The target is a helix-turn-helix transcriptional regulator from Pediococcus. The site in question is a mostly helical surface that mixes aromatic, aliphatic and charged side chains.

Target sequence: MVISQEQLGQELQNAMARQDITAKELAYRLGLKSVSTISMWTRGERQVTEARLYDLCRVLDDWRFRFKVASYIAGIDLLGDNEYQDNVLAQHNRVLKEESERKQVDPIYYDVISRGATDDEQVIMEHDKESFEEIQAEISEWVTGKEQILCKQTI

Starting minibinder, 65 residues: SSREYEIRLIKFLARAIAFFAENMDDPEAVEYFKKVLEKTGGGKLPSEEELEELEKELEELEKKH

Predicted complex (target, then binder):
């Protein structure tokens, strides 16, 4: 799954809120003639050029946003629909949940493979989906832990 | 196998993305990330040898930073 222009706009708005930066302040720091450019970006109405994505990352200095920008440029949504969590235990429990869900489809998948029934697309696609969701949860746990270390914020 | 390769590639991409996110102001990191995009984008996948090279290059860059 890829990050859409609209999703990137929402992530920009979220990053501005996390860093307590208004559209007016952001436009000023970027040297923009109009605050409306920020509004168009956050609503996904205008594409943000790669050069401006780098500028935004530098000015906001928000690690989550930088990760989303890098993912957007790379054309892959590594986090999926995992929510931002300050609680590493909650993220770990999500990893265990996704692991359990993948394990539920393992026996069916490996039975299909062992019998050479590789044309059973539904079973193969479901295993791929659950495997990828487990990976996304693991990445989200790792990203959350890394962000807490990098930001050095006391909770 | 193809699945094992895909998982390795996705995990590599996560590392490369995190490194780039941490080091966007470093021209060497930017140039490396552009190389990663060229090797992994456009519907072609790197060979196992190319991926191994990318992984080693990332490791060296991470040691510098």
């Amino acid at each position: 799954m890829v990050i859409s222009q609209e999703q990137l706009g929402q992530e920009l708005q979220n990053a501005m809120a996390r860093q307590d930066i208004t559209a007016k302040e952001l436009a000023y720091r970027l040297g923009l003639k109009s605050v409306s450019t920020i509004s168009m970006w956050t609503r996904g109405e205008r594409q943000v050029t790669e050069a401006r994505l780098y500028d935004l990352c530098r000015v906001l200095d928000d690690w989550r946003f930088r990760f989303k920008v890098a993912s957007y440029i790379a054309g892959i949504d590594l986090l999926g629909d995992n929510e931002y969590q300050d609680n590493v235990l909650a993220q770990h429990n999500r990893v265990l949940k996704e692991e359990s869900e993948r394990k539920q489809v393992d026996p069916i998948y490996y039975d299909v493979i062992s019998r050479g029934a590789t044309d059973d697309e539904q079973v193969i696609m479901e295993h791929d989906k659950e495997s990828f969701e487990e990976i996304q949860a693991e990445i989200s746990e790792w990203v959350t832990g890394k962000e807490q270390i990098l930001c050095k914020q006391t909770i | 196998s193809s699945r094992e390769y895909e998982i390795r590639l996705i995990k590599f991409l996560a590392r490369a993305i995190a490194f780039f996110a941490e080091n966007m102001d470093d021209p060497e990191a930017v140039e490396y990330f552009k190389k990663v995009l060229e090797k992994t984008g456009g519907g072609k996948l790197p060979s196992e040898e190319e991926l191994e090279e990318l992984e080693k290059e990332l490791e060296e860059l991470e040691k510098k930073h």

Nothing here is measured in a lab: every structure is predicted, and every effect is judged from the computed interface. Each variant carries mutations in the binder and is compared with the reference, the best design so far, which at first is the starting sequence.

## Variant 1

What does glycine in place of Ala21, in the binder's first helix, do?

It is predicted to destabilize the complex. Ala21 rests against target Arg66 and hydrogen-bonds to it through the backbone, whereas the variant cannot be placed reliably on the target. Losing the methyl group probably costs both packing and helix stability.

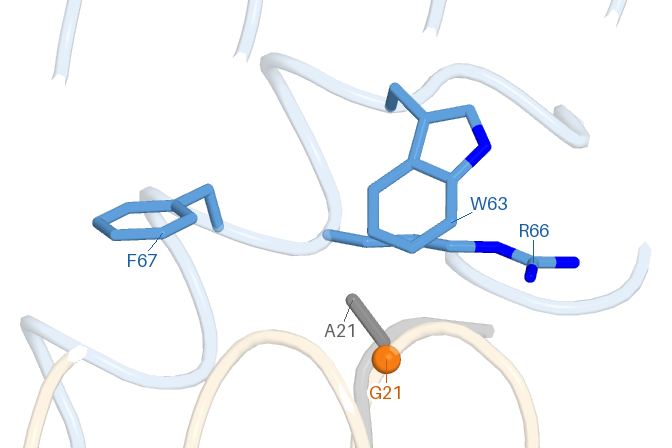
Glycine in place of Ala21 near target Trp63, Arg66 and Phe67, with the old side chain gray, the new residue orange and target residues blue. The close-ups each come from a single predicted structure, whose polar contacts are dashed; a bond that most other predictions lack is treated as absent in the text.

## Variant 2

What follows from tryptophan in place of Ile17, methionine in place of Phe20 and aspartate in place of Met24?

Predicted affinity decreases. In the reference, Ile17 nestles among target Phe67, Ala70, Ala74 and Leu78, Phe20 meets target Tyr54 and Ala70, and the loop residue Met24 touches target Cys57, Arg66 and Val69. The variant has no dependable binding mode. Bulk at 17 or charge at 24 may disrupt this largely nonpolar patch.

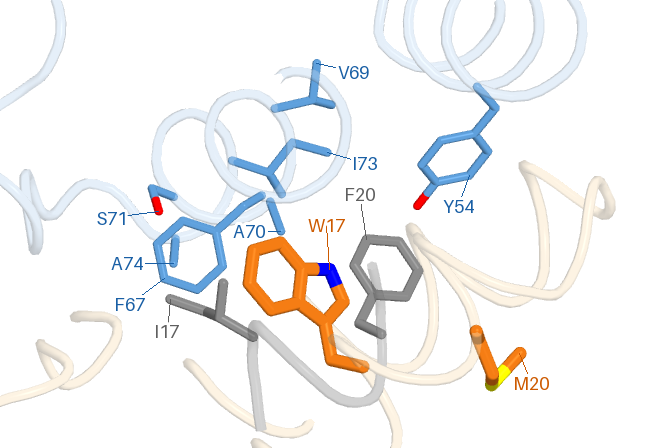
Tryptophan in place of Ile17 and methionine in place of Phe20, overlaid on the earlier pose near target Tyr54, Phe67 and Ala70.

## Variant 3

How does the binder fare with methionine in place of Ala18 and isoleucine in place of Ala21?

The pair is predicted to be deleterious. Ala18 lies against target Phe67 and Trp142, and Ala21 against target Arg66. Larger side chains may hold the first helix away, though the modelled arrangement is too uncertain to show this.

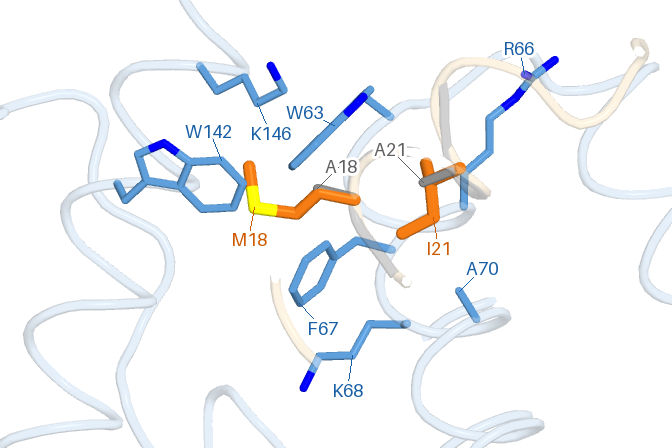
Methionine in place of Ala18 and isoleucine in place of Ala21, overlaid on the earlier pose near target Arg66, Phe67 and Trp142.

## Variant 4

What is the effect of valine in place of Leu37, in the second helix?

Predicted affinity increases greatly, and this variant becomes the reference. Valine touches target Ile73 and Ala74 just as leucine does, so the contacts do not explain the gain. The shorter side chain may let the helix settle more comfortably.

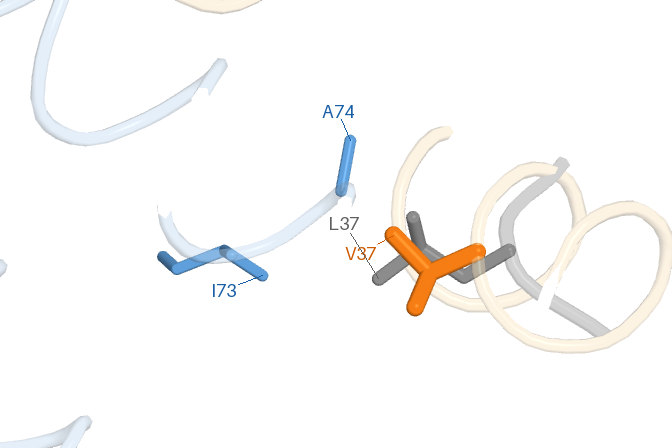
Valine in place of Leu37 beside target Ile73 and Ala74.

## Variant 5

What comes of leucine in place of Ile10 with histidine in place of Lys34?

Together they are predicted to stabilize the complex, and both are carried forward. In the first helix, Leu10 keeps the contact with target Phe132 and adds target Ile135. In the second, His34 hydrogen-bonds to target Glu50, which lysine only grazes. Binder Arg15 also reaches target Trp142, while Val37 leaves target Ile73. Either the wider packing or the new hydrogen bond could be responsible.

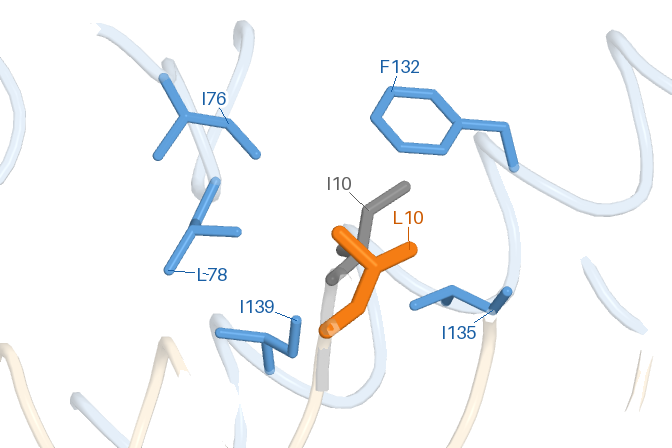
Leucine in place of Ile10 near target Phe132 and Ile135.

## Variant 6

What happens with valine in place of Ile17 and arginine in place of Ala21?

They are predicted to destabilize the complex severely. Ile17 in the reference contacts target Phe67, Ala70, Ser71 and Leu78, and Ala21 adjoins target Arg66. No trustworthy pose emerges for the variant. Valine may underfill its space, while arginine would bring bulk and positive charge next to another arginine.

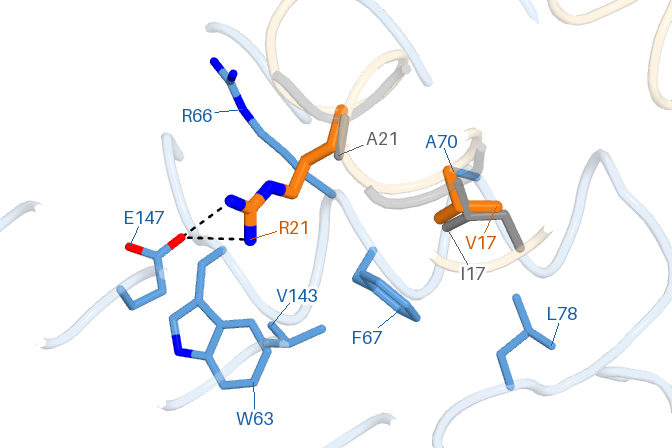
Valine in place of Ile17 and arginine in place of Ala21 near target Arg66, Phe67 and Ala70.

## Variant 7

What do lysine in place of Ala18, aspartate in place of Glu48 and glutamine in place of His65 do together?

Predicted affinity decreases sharply. Ala18 touches target Trp63, Phe67, Trp142 and Lys146, of which lysine keeps only Trp142. Binder Ile7, Arg15 and Glu22 lose their packing against target Ile135, Trp142 and Leu150, respectively. Binder positions 48, in the third helix, and 65, at the chain's end, make no lasting contact before or after. Lysine is thus the likeliest cause in this setting, but it is not tested alone here.

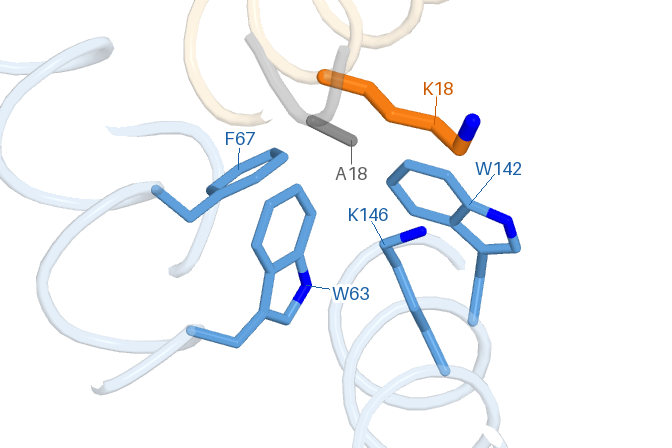
Lysine in place of Ala18 near target Trp63, Phe67, Trp142 and Lys146.

## Variant 8

How does proline in place of Glu4 affect the complex?

It is predicted to be neutral, and the reference stands. Neither residue engages the target steadily, and proline is often tolerated at the start of a helix, where its missing amide hydrogen matters little.

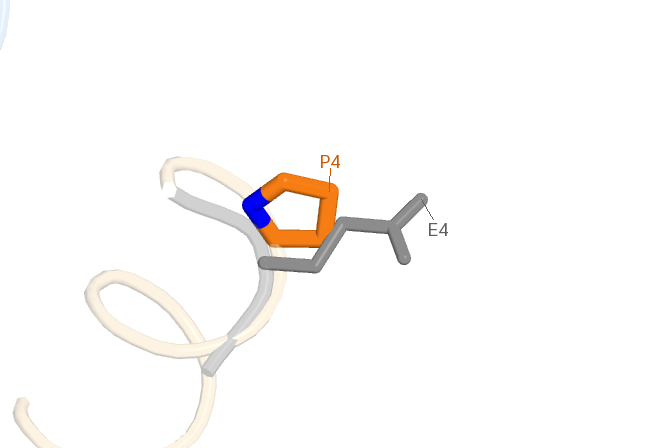
Proline in place of Glu4, with no target residue close enough to draw.

## Variant 9

What does serine in place of Ala21 do?

The mutation is predicted to be deleterious. Serine preserves both the packing and the backbone hydrogen bond with target Arg66, but binder Ala18 loses target Phe67 and Lys146, and Arg15 loses target Trp142. The added hydroxyl may nudge the helix out of position. Taken with the glycine result, this suggests a space suited to a methyl group.

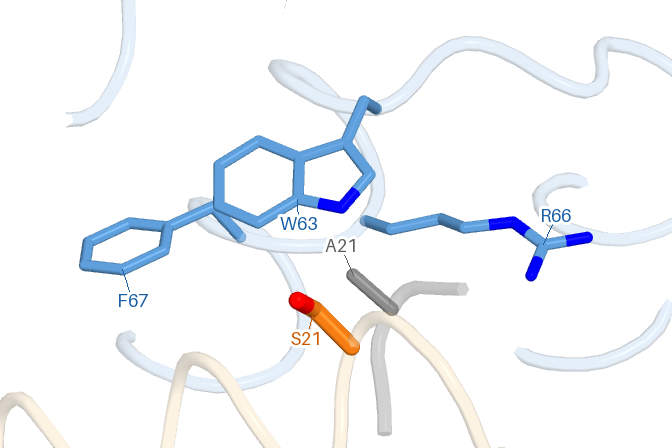
Serine in place of Ala21 near target Trp63, Arg66 and Phe67.

## Variant 10

What results from proline in place of Glu4, methionine in place of Phe20 and threonine in place of Glu22?

Predicted affinity increases, and all three enter the reference. Pro4 makes no steady contact, and Met20 takes over phenylalanine's contacts with target Tyr54 and Ala70. Position 22 trades a salt bridge to target Lys146 and packing against target Leu150 for a hydrogen bond to target Trp63.

Nearby, binder Met24 shifts from target Val69 to Tyr54, and Asp25 forms a salt bridge with target Arg66 as Ala21 loses its hydrogen bond there. Flexible methionine and compact threonine may let the helix end and loop resettle, but their contributions cannot be separated.

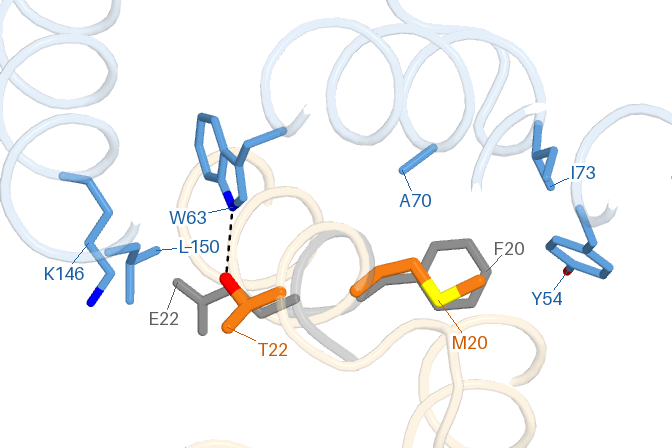
Threonine in place of Glu22 and methionine in place of Phe20 near target Tyr54, Trp63, Ala70 and Lys146.

## Variant 11

What does lysine in place of Ala18 do on its own?

It is predicted to be beneficial and is kept. Alanine here touches target Trp63 and Trp142, while lysine lies along target Phe67, Ile139 and Trp142, probably using its long hydrocarbon stem. Ala21 regains its hydrogen bond to target Arg66, and Lys11 replaces Ile7 against target Ile135, although Arg3 and Leu10 lose target Ser131 and Phe132, respectively.

The contrast with variant 7 may reflect the changed neighbors at 20 and 22, or that variant's accompanying mutations.

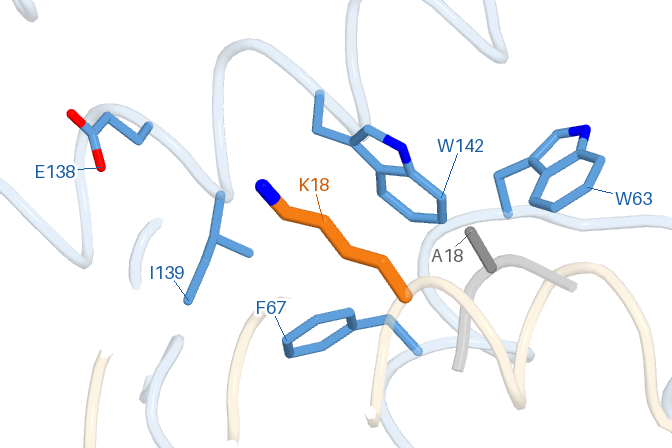
Lysine in place of Ala18 near target Phe67, Ile139 and Trp142.

## Variant 12

What follows from isoleucine in place of Leu10, histidine in place of Lys11 and lysine in place of Met24?

The set is predicted to destabilize the complex greatly. In the reference, Leu10 only brushes the target, Lys11 leans on target Ile135, and Met24 covers target Tyr54 and Cys57. A charge on that last patch may be costly, but the variant's placement is too uncertain to assign a cause.

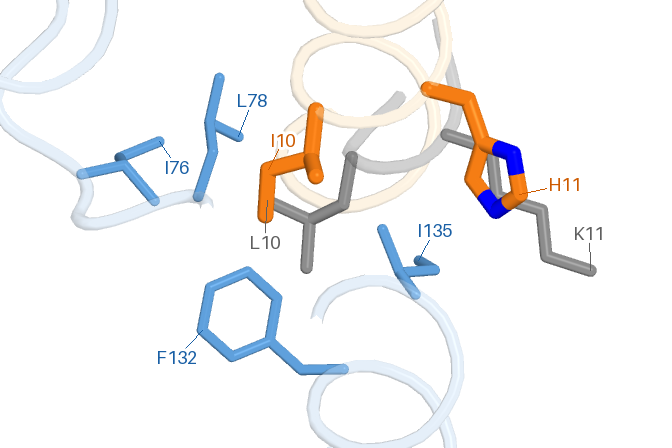
Isoleucine in place of Leu10 and histidine in place of Lys11 near target Ile76, Leu78 and Ile135.

## Variant 13

How does the binder respond to valine in place of Pro4, leucine in place of Lys18 and tyrosine in place of Phe33?

Predicted affinity decreases steeply. Val4 lacks proline's faint contact with target Tyr109 and Tyr110. Leu18 keeps target Phe67 and Trp142 but exchanges Ile139 for Trp63 and Lys146. In the second helix, Tyr33 hydrogen-bonds to the backbone of target Ala70 but loses target Ala74. Binder Asp25 also loses a salt bridge that the reference makes with target Arg58. Poorer reach at 18 or a hydroxyl in nonpolar surroundings at 33 could contribute.

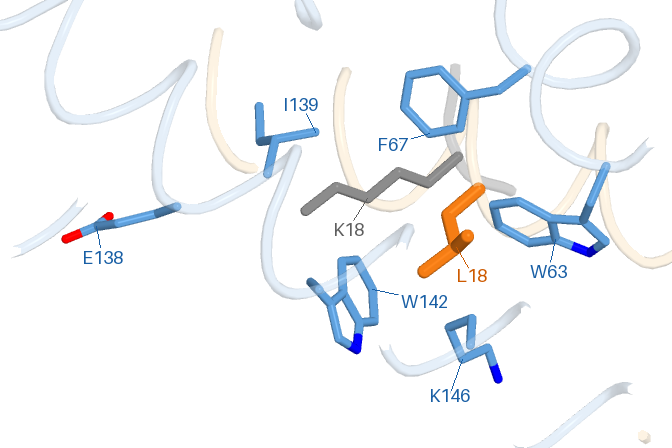
Leucine in place of Lys18 near target Trp63, Phe67, Ile139 and Trp142.

## Variant 14

What comes of valine in place of Met20 and glutamine in place of Met24?

The pair is predicted to be strongly deleterious. Both methionines contact target Tyr54, with Met20 also reaching target Ala70 and Met24 target Cys57. The variant finds no convincing position, perhaps because valine is too short and glutamine too polar to cover this surface.

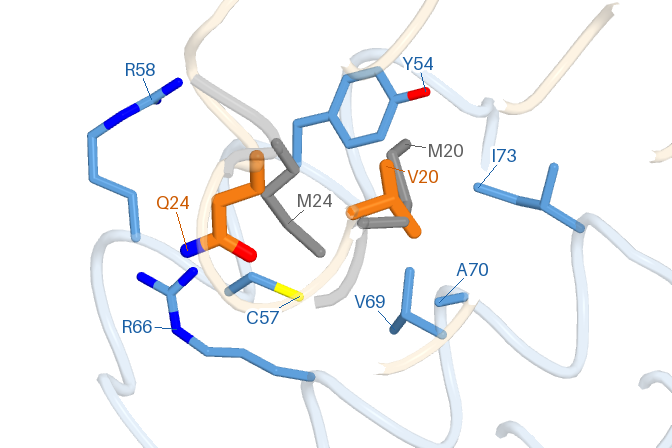
Valine in place of Met20 and glutamine in place of Met24, overlaid on the earlier pose near target Tyr54, Cys57 and Ala70.

## Variant 15

What happens with tyrosine in place of Met24 and tryptophan in place of Val30?

A large decrease in affinity is predicted. Tyr24 keeps target Cys57 but moves from Tyr54 to Arg58 and Arg66. In the second helix, Trp30 adds target Glu50 and Ile73 to valine's contact with Tyr54. Meanwhile, Met20 loses target Tyr54, Lys18 loses target Ile139, and Asp25 loses its salt bridge to target Arg58. The large rings seem to make their contacts at the expense of existing ones.

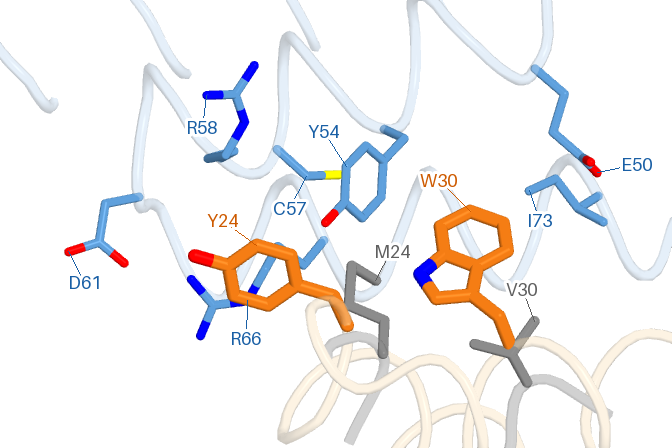
Tyrosine in place of Met24 and tryptophan in place of Val30 near target Glu50, Tyr54, Cys57 and Arg58.

## Variant 16

What is the effect of arginine in place of Ser1?

Predicted affinity is essentially unchanged, so the reference stays. Neither side chain at the binder's N-terminus holds on to the target. Binder Ile17 loses its contact with target Ser71 at no evident cost.

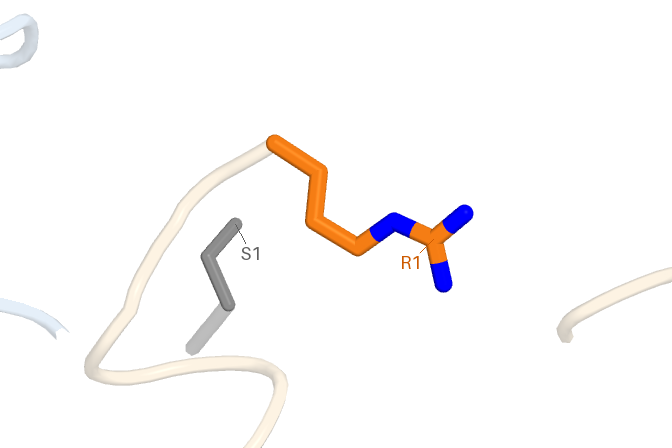
Arginine in place of Ser1, with the old binder overlaid on the new pose and no target residue close enough to draw.

## Variant 17

What do asparagine in place of Ser1, alanine in place of Lys18 and lysine in place of Glu55 do together?

They are predicted to destabilize the complex. Binder positions 1 and 55, the latter in the third helix, have no persistent target contact either way. Ala18 touches target Trp63, Phe67 and Trp142 but falls short of Ile139. Binder Ile7, Arg15 and Ile17 gain packing, while Lys11 and Thr22 lose theirs and Ala21 loses its hydrogen bond. This agrees with variant 11 in favoring lysine at 18, though the other mutations may contribute.

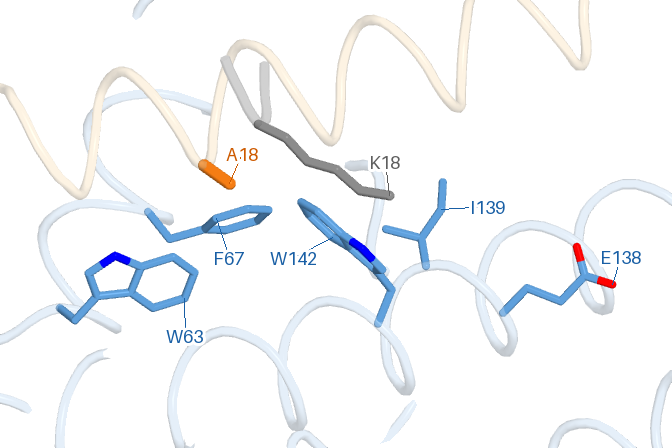
Alanine in place of Lys18 near target Phe67, Ile139 and Trp142.

## Variant 18

How does tyrosine in place of Thr22 fare?

It is predicted to be highly deleterious. Tyrosine keeps target Trp63 and adds target Lys146, and binder Met24 and His34 gain packing too. However, Ile17 loses target Ser71 and Lys18 loses target Ile139. Since variant 16 tolerates the Ser71 loss, the likelier explanation is that the rigid ring shifts the helix and draws Lys18 away from Ile139.

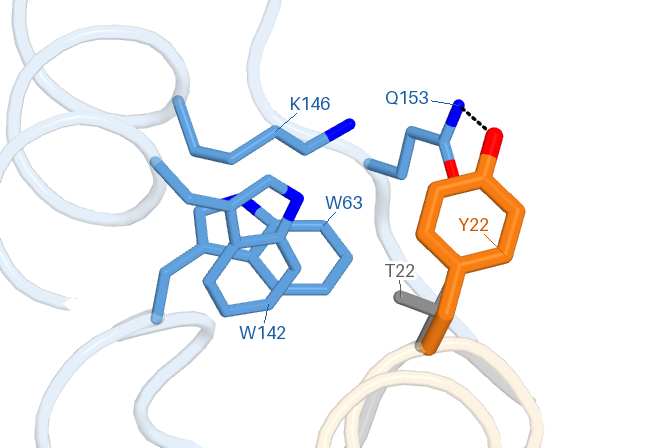
Tyrosine in place of Thr22 near target Trp63, Trp142 and Lys146.

## Variant 19

What results from histidine in place of Lys11, leucine in place of Ile17 and glutamate in place of Lys18?

Predicted affinity decreases greatly. His11 loses target Ile135, and Leu17 exchanges target Ser71 for Leu78. Glu18 forms a salt bridge with target Lys146 but gives up target Phe67 and Ile139. Binder Leu13 and Ala21 gain packing, yet Ala14 loses target Ile139, Thr22 loses target Trp63, and Ala21 no longer hydrogen-bonds to target Arg66. The new charge pair apparently cannot offset the rearrangement along the helix.

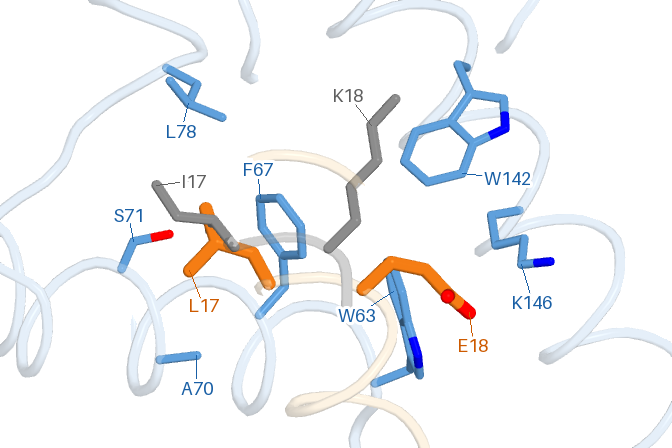
Leucine in place of Ile17 and glutamate in place of Lys18 near target Phe67, Leu78, Trp142 and Lys146.

## What the predictions favor

The best design overall is variant 11: SSRPYEIRLLKFLARAIKFMATNMDDPEAVEYFHKVVEKTGGGKLPSEEELEELEKELEELEKKH

It differs from the start by Pro4, Leu10, Lys18, Met20, Thr22, His34 and Val37. Its interface is modelled with confidence, and its predicted affinity is far higher than the starting design's.

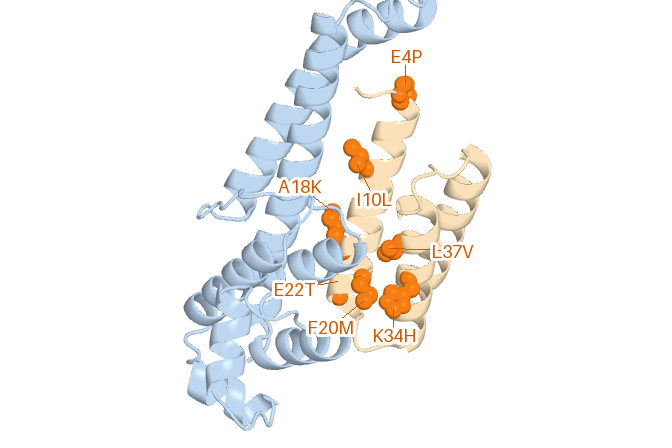
The whole final complex, with the target pale blue, the binder pale orange and side chains that differ from the start as orange spheres.

The binder's first helix carries much of the interface. The predictions favor isoleucine at 17 against target Phe67 and Ala70, and alanine at 21 against target Arg66. With Met20 and Thr22 present, they favor lysine at 18, reaching target Phe67, Ile139 and Trp142. Compact threonine at 22 suits target Trp63, while Ile7, Lys11 and Ala14 extend the contact along target Ser131, Ile135 and Ile139.

Around target Tyr54, the preferred design uses nonpolar side chains of moderate size: methionine at 20 and 24, and valine at 30. On the second helix, Phe33 and Val37 cover target Ile73 and Ala74, with valine strongly favored over leucine at 37. Polar links complete the interface, from Asp25 to target Arg58 and from His34 to target Glu50.

The predictions disfavor glycine or serine at 21 and tyrosine at 22, each tested alone. Less certainly, because the mutations come in groups, they disfavor bulky residues at 21, replacements for Ile17, polar or charged residues at 24, and large rings at 24 and 30. Binder positions 1 and 4 appear to tolerate change. Overall, the predictions favor side chains that fit without displacing their neighbors from the target's nonpolar surface.